Reading side-chain changes in a nanobody against peptide deformylase

A cysteine in a Gly-Cys-Leu loop marks this site on bacterial peptide deformylase. It helps hold the metal that the enzyme uses to remove the formyl group from newly made proteins.

Target sequence: MPEEKILKIETGAENPILRKKCENIRKITPGIKKLIREMVKISLKKGIGLAANQIGKSLRLFVVTLPIGKEYYINTFINPEIIKTAREQIIDKEGCLSLPNFTAGIKRFNDLTLKYLDENERDKNLEASGLLARVIQHEMDHLNGILICDKQI

Starting nanobody sequence: QVQLQESGGGLVQAGGSLRLSCAASGRTFSALNFGWYRQAPGKEREFVATIRFRGITDYADSVKGRFTISRDNAKNTVYLQMNSLKPEDTAVYYCAAVTAIGEDNLTDEDSYGYWGQGTQVTVSS

A model of the two together, with the target as the first chain:
Amino acid sequence: MPEEKILKIETGAENPILRKKCENIRKITPGIKKLIREMVKISLKKGIGLAANQIGKSLRLFVVTLPIGKEYYINTFINPEIIKTAREQIIDKEGCLSLPNFTAGIKRFNDLTLKYLDENERDKNLEASGLLARVIQHEMDHLNGILICDKQI
Amino acid sequence: QVQLQESGGGLVQAGGSLRLSCAASGRTFSALNFGWYRQAPGKEREFVATIRFRGITDYADSVKGRFTISRDNAKNTVYLQMNSLKPEDTAVYYCAAVTAIGEDNLTDEDSYGYWGQGTQVTVSS
């Protein structure tokens, strides 16, 4: 049952899959595009963002599915790199799909500039602020093997 | 940042109904999980109801079947419809919110980062 099979979310602060630094994607294959579609499905169902290593794929790839009013901001970030942050940092509560029943106050930059590839291998820059910036930093940490339990205030 | 303002409290006779509203400021409303809590005089604050950003709800046993939590993302407002009210429902009712980053235990008040000032509900016998 392909449509009913949902990739399992990796859990646990000691899970080696979550602690490994993810690898850059060299070529965006049909397999990668299929993975992106699955990650968007999972993120829309369970959260507002998801990194590939949270579903067992050690790839530098995450998605954001942020509800805004009646619509969703949906975007895919391949080989992402934060290239600029503002000085202001904000503390807010975060949970994590990979740390069930865990919530902590996490300090994040309020503004950032992100460089990334889209699904068509085009270079993109994004200036993000507020909740979007927070989600991006959360997912970037996953790609570096960093969990919110490491940053708990 | 999120600011929450409750309204709709008041005095009502036992068996009556009231609808509380919680207005949230900011453009992140759709990405928030919400809860309602209440505190009676001399008691600890207790969980009443929660609603996730996708609409999944949960309730305290004491209010199941009588209270309904809902949300209107177009109006940036969460509601608590309270039916068949009892004197035991008398309390200050608080709205609480947290961003939907990850999976939280929304019956635990410590999971919430934003709180309203509360609205008084008084149920007379």

All structures here are computed, and each mutation's effect is inferred from a model's assessment of the interface rather than measured. Residues are numbered sequentially along each chain, not by an antibody scheme.

The starting nanobody uses all three binding loops. CDR1 lies against target Pro67 and Leu131, and CDR2 meets the target around Leu44 to Ile48. CDR3 runs along target Asp92 to Gly95 and reaches the helix bearing Arg134, Val135 and His138.

Mutant 1. A31G removes the methyl group of CDR1 Ala31, which rests on target Pro67. Predicted binding is much weaker than for the starting design, and the model cannot place the mutant reliably. Losing a small nonpolar contact and loosening the backbone may both contribute.

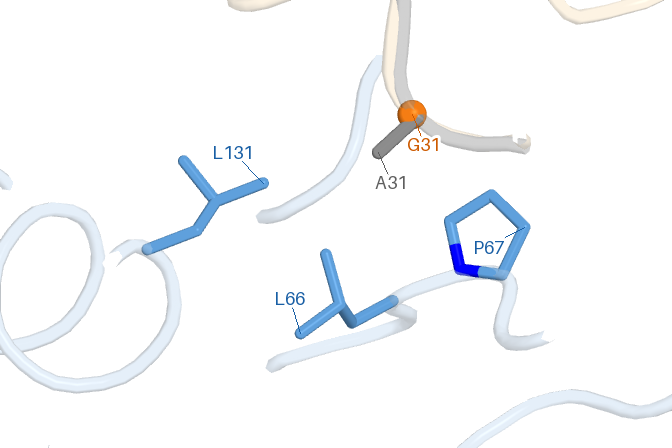
A31G laid onto the earlier design's pose, with the old side chain gray, the new residue orange and target Leu66, Pro67 and Leu131 blue. Only one of the repeated predictions is pictured each time, with dashes for its possible hydrogen bonds; some don't hold up in repeat predictions, and the text doesn't count them.

Mutant 2. A31I replaces the same alanine, against target Pro67, with a larger, branched side chain. By the model, this mutant is far less likely to bind, so alanine stays. There is no dependable pose to inspect, but the space beside the proline may be too tight for isoleucine.

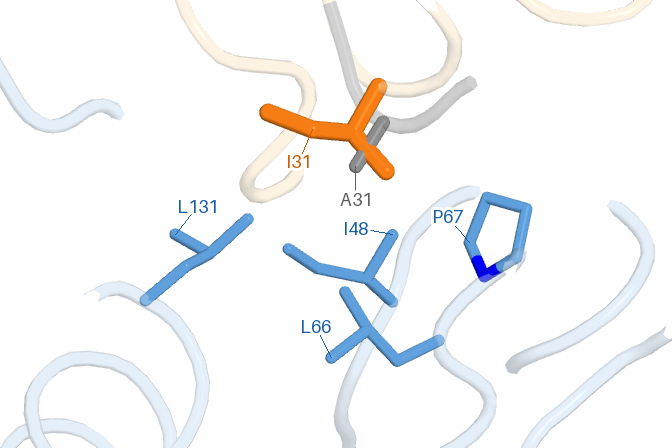
A31I with target Ile48, Leu66, Pro67 and Leu131.

Mutant 3. S111A takes the hydroxyl off CDR3 Ser111, which grazes target Lys93 and Thr103. Predicted binding is stronger, and this becomes the best design so far. Alanine touches the same residues just as lightly, so the contacts do not explain the gain. Possibly the hydroxyl was partly shielded from water without a good hydrogen-bond partner.

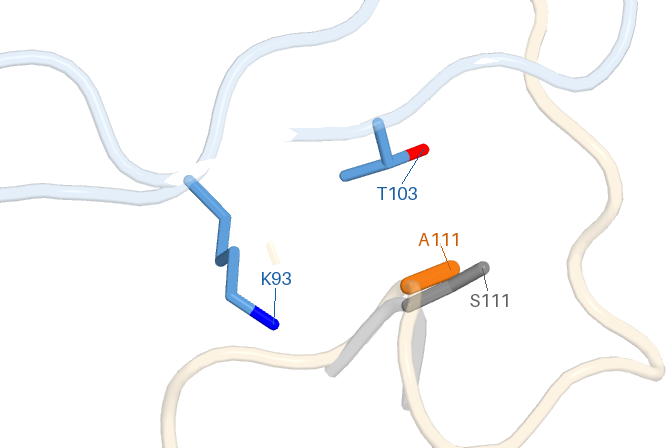
S111A with target Lys93 and Thr103.

Mutant 4. A100Q puts a long polar side chain in place of CDR3 Ala100, which lightly touches target Gly47 and Ile48. Against the best design so far, predicted binding is far weaker. The model finds no convincing arrangement of the complex. A residue with little contact may still have no room to grow.

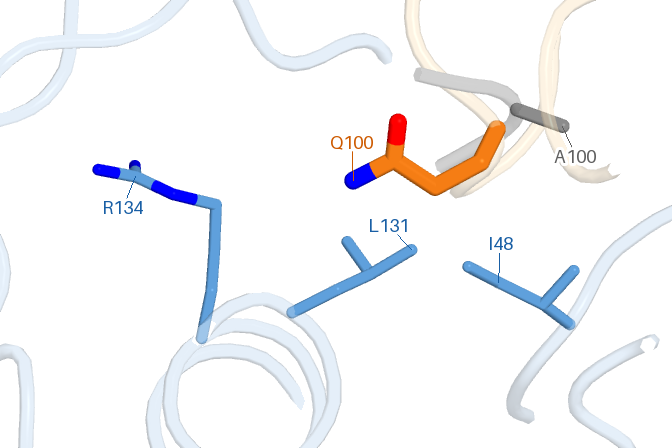
A100Q with target Ile48, Leu131 and Arg134.

Mutant 5. Y112M exchanges the ring of CDR3 Tyr112, in marginal contact with target Lys93, for a flexible chain. The model rates the mutant less likely to bind, and tyrosine stays. The Met112 backbone hydrogen-bonds to target Lys93, but binder Asn105 loses its packing against target Asn101. The ring may therefore help shape the loop.

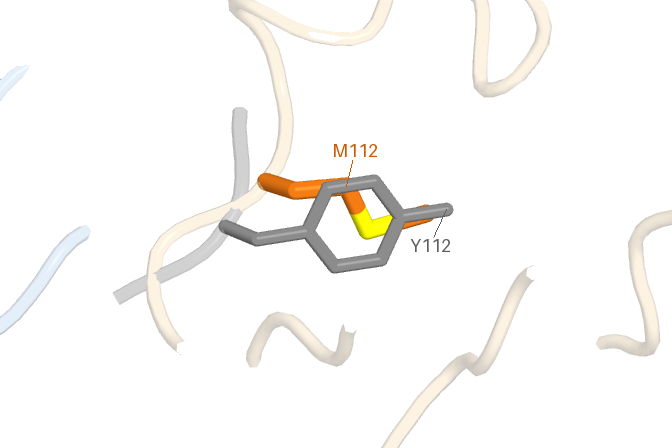
Y112M, with no target residue close enough to be drawn.

Mutant 6. D110T removes the negative charge of CDR3 Asp110, whose backbone hydrogen-bonds to target Lys93. Predicted binding weakens, and the mutation is dropped. Threonine keeps that bond, so the contacts offer no explanation. Aspartate might contribute a longer-range attraction to the lysine or suit the loop's conformation better.

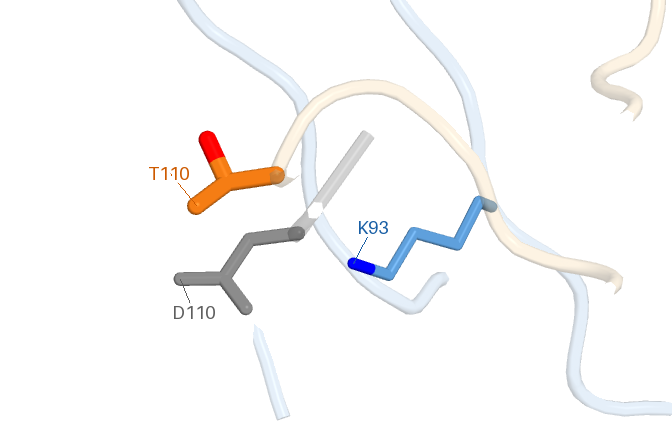
D110T with target Lys93.

Mutant 7. E103L makes CDR3 Glu103 nonpolar where it brushes target Cys96, Leu97 and Asn101. The result is less likely to bind, by the model, so glutamate remains. Leucine does settle against target Gly95 and Thr103, but that packing apparently fails to make up for losing a charged, readily hydrated group.

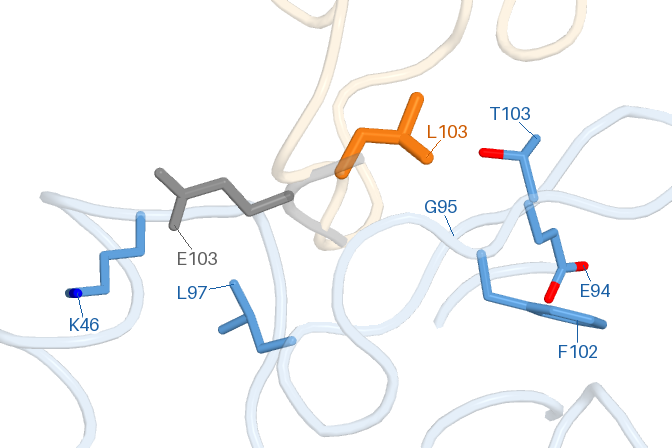
E103L with target Lys46, Glu94, Gly95, Leu97, Phe102 and Thr103.

Mutant 8. I101L moves a branch in the side chain of CDR3 Ile101. The isoleucine nestles among target Ile48, Glu94, Leu131, Arg134, Val135 and His138, with a backbone-to-backbone hydrogen bond to Gly95. Predicted binding is weaker, and isoleucine is kept. Leucine holds on to target Ile48, Glu94 and Gly95 but loses the helix contacts, while binder Ser30 gains a hydrogen bond to the backbone of target Pro67. Since the two side chains are isomers, the pocket seems to select for shape.

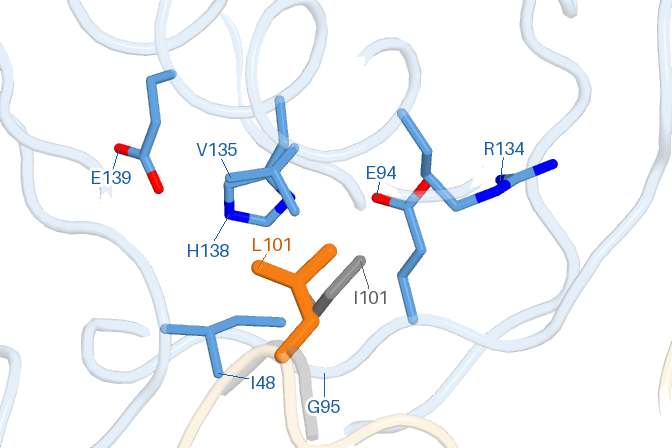
I101L with target Ile48, Glu94, Gly95, Arg134, Val135, His138 and Glu139.

Mutant 9. A31L returns to the CDR1 alanine on target Pro67, with a side chain that branches farther out than isoleucine. Predicted binding falls sharply, and the pose is uncertain. With glycine, isoleucine and leucine all disfavored, the position appears to need a side chain but to have room only for a small one.

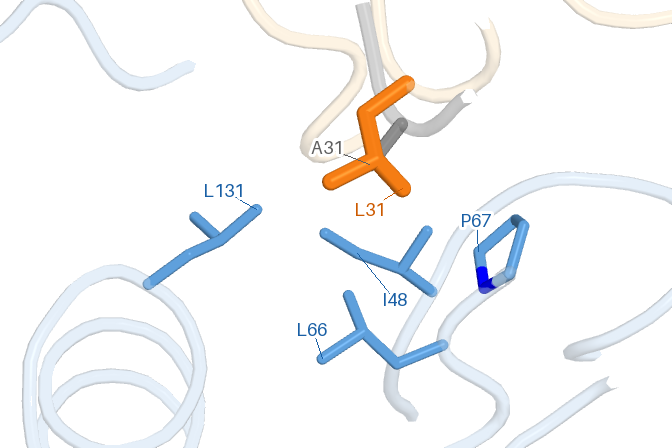
A31L with target Ile48, Leu66, Pro67 and Leu131.

Mutant 10. G102L adds a bulky hydrophobic group at CDR3 Gly102, which skims target Lys46, Gly95, Cys96 and Leu97. The model finds this mutant far less likely to bind and gives it no trustworthy placement. Leucine may crowd the cysteine loop, or CDR3 may need backbone angles that only glycine adopts easily.

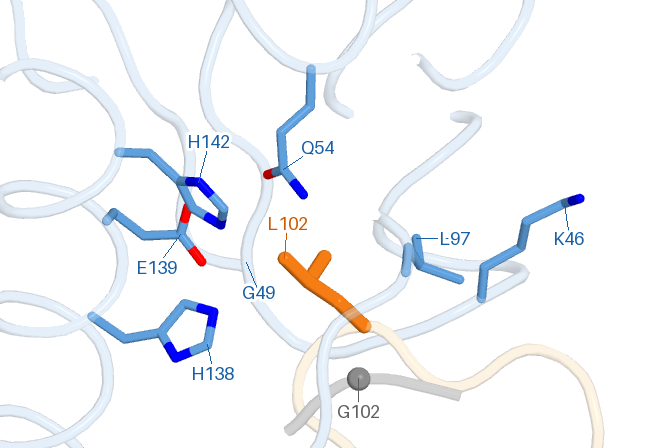
G102L with target Lys46, Gly49, Gln54, Leu97, His138, Glu139 and His142.

Mutant 11. G102T puts threonine, smaller and more polar than leucine, at the same glycine beside the target's cysteine loop. Predicted binding is again much weaker, with no reliable pose. This suggests that leucine's hydrophobicity was not the main difficulty.

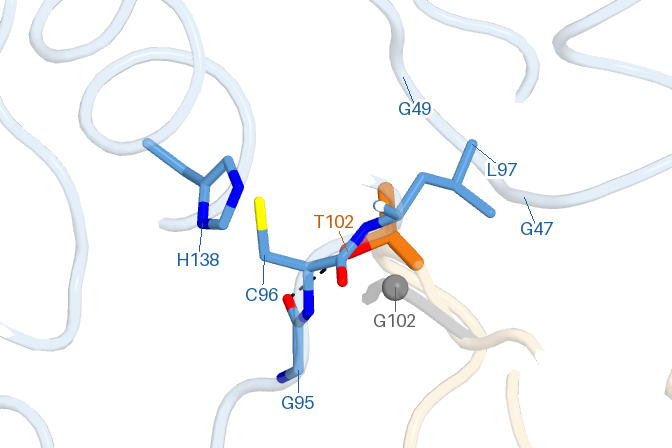
G102T with target Gly47, Gly49, Gly95, Cys96, Leu97 and His138.

Mutant 12. F53R introduces a positive charge at CDR2 Phe53, whose ring lies on target Gly47, Ile48 and Pro67. Binding becomes far less likely in the model, so phenylalanine stays. The new contacts cannot be read with confidence. Arginine is probably a poor match for a nonpolar patch with target Lys45 and Lys46 nearby.

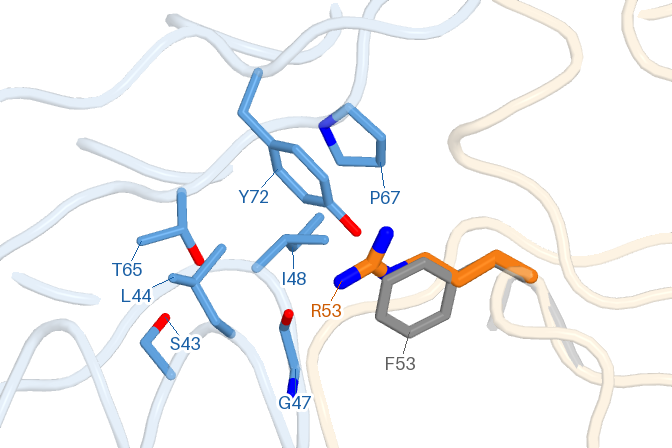
F53R laid onto the earlier design's pose, with target residues including Leu44, Gly47, Ile48 and Pro67.

Mutant 13. G102F places an aromatic ring at binder Gly102, in faint contact with target Lys46 and Gly95 to Leu97. Predicted binding is far weaker, and the model cannot settle on a complex. Aliphatic, polar and aromatic replacements fare alike, pointing to a need for glycine's small size or backbone freedom.

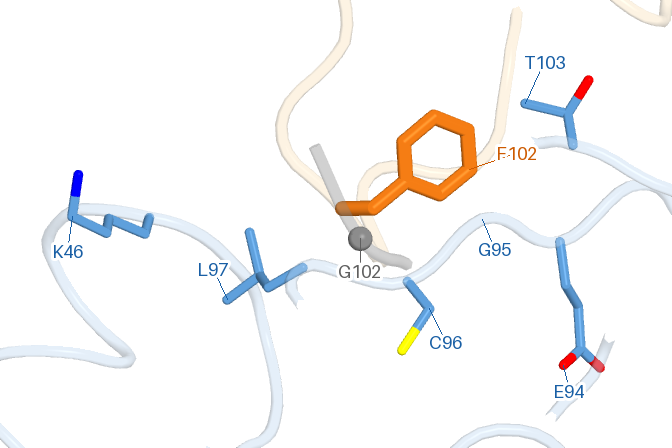
G102F with target Lys46, Glu94, Gly95, Cys96, Leu97 and Thr103.

Mutant 14. A111E lengthens and charges binder Ala111, which just reaches target Lys93 and Thr103. The mutant is much less likely to bind, by the model, and is set aside. No dependable pose emerges. A neighboring lysine does not guarantee a salt bridge, and the carboxylate may instead lose hydration or be repelled by the acidic residues of CDR3.

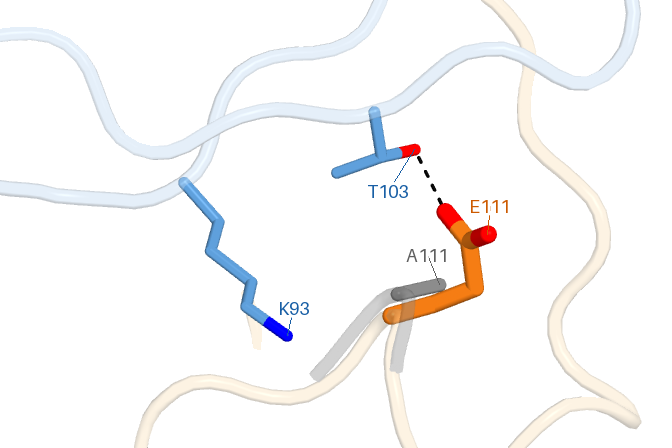
A111E with target Lys93 and Thr103.

Mutant 15. R54N substitutes a short neutral amide for CDR2 Arg54, which leans on target Lys45 in the best design so far. Predicted binding strengthens, and the mutation is carried forward with S111A. Asn54 hydrogen-bonds to the backbone of target Lys45, while binder Phe53 gains packing against target Lys46 and loses it against Ile48. The gain may come from the new bond and from less positive charge beside the lysines.

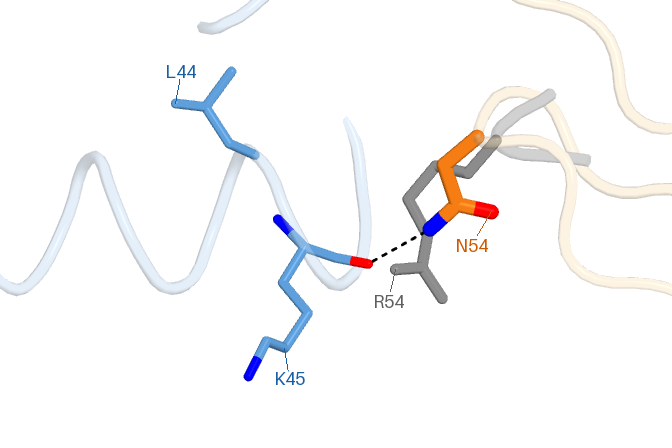
R54N with target Leu44 and Lys45.

Mutant 16. D104I replaces CDR3 Asp104, which hydrogen-bonds to target Thr103, with a branched hydrocarbon. The model judges this mutant more likely to bind, making it the best design so far. Ile104 sits against target Gly95 and Thr103, and binder Ala111 now packs against that threonine too. A small nonpolar cluster seems worth more here than a hydrogen bond from a charged group that is costly to take out of water.

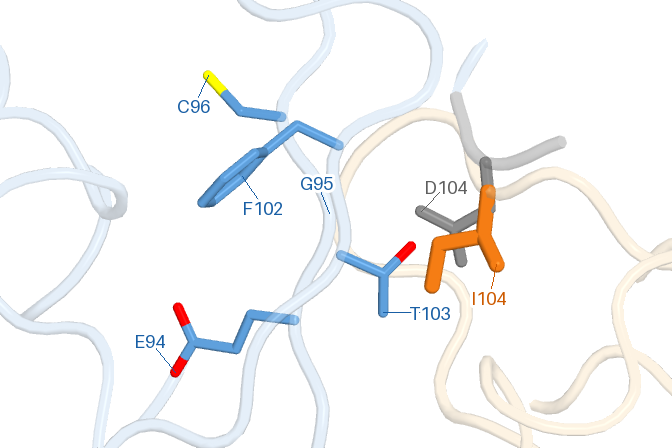
D104I with target Glu94, Gly95, Cys96, Phe102 and Thr103.

Mutant 17. A111Y puts a hydroxyl-bearing ring at binder Ala111, now resting on target Thr103. Predicted binding is weaker, so alanine is retained. Tyrosine packs against target Asn101 and Thr103 and hydrogen-bonds to the Asn101 backbone. These added contacts do not account for the decline, though fitting the ring may strain the loop.

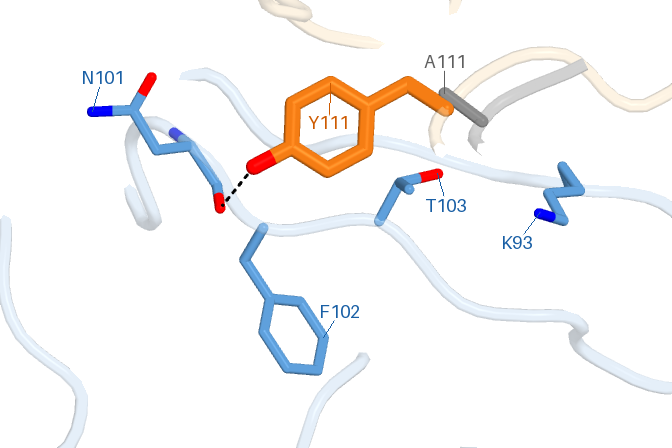
A111Y with target Lys93, Asn101, Phe102 and Thr103.

The best design overall is mutant 16, which combines S111A, R54N and D104I. Its predicted binding is far stronger than that of the starting design, and its interface is modelled with confidence.

Final sequence: QVQLQESGGGLVQAGGSLRLSCAASGRTFSALNFGWYRQAPGKEREFVATIRFNGITDYADSVKGRFTISRDNAKNTVYLQMNSLKPEDTAVYYCAAVTAIGEINLTDEDAYGYWGQGTQVTVSS

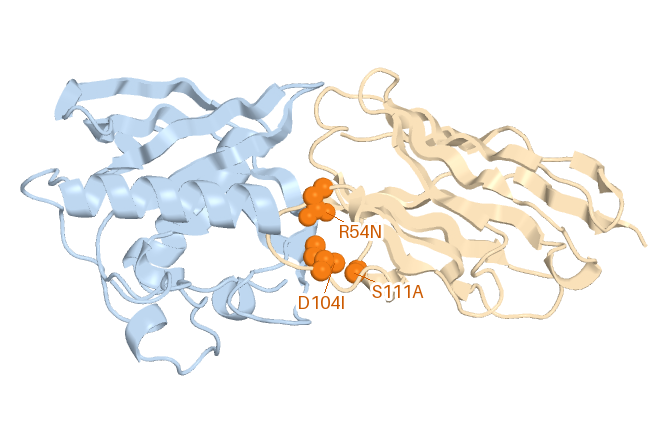
The final complex, with the target pale blue, the nanobody pale orange and the side chains from R54N, D104I and S111A as orange spheres.

The predictions favor a binder anchored by CDR3. Its Ile101 fills the pocket between target Ile48, Glu94 and the helix from Leu131 to His138, and its backbone pairs with target Gly95. Binder Thr99, Asp110 and Tyr114 hydrogen-bond along target Asp92 and Lys93. Around target Thr103, the preferred binder residues are nonpolar, with isoleucine at 104 and alanine at 111.

In the other loops, the model favors an alanine at 31 against target Pro67, an aromatic ring at 53 over target Lys46 and Gly47, and a neutral amide at 54 that can reach the backbone of target Lys45.

The predictions argue most strongly against replacing binder Gly102, resizing Ala31, putting glutamine at 100, or introducing arginine at 53 or glutamate at 111. They also favor keeping binder Glu103, Asp110 and Tyr112 over the replacements tried. At this site, a lightly touching residue is not necessarily free to change, and added contacts do not always bring stronger predicted binding.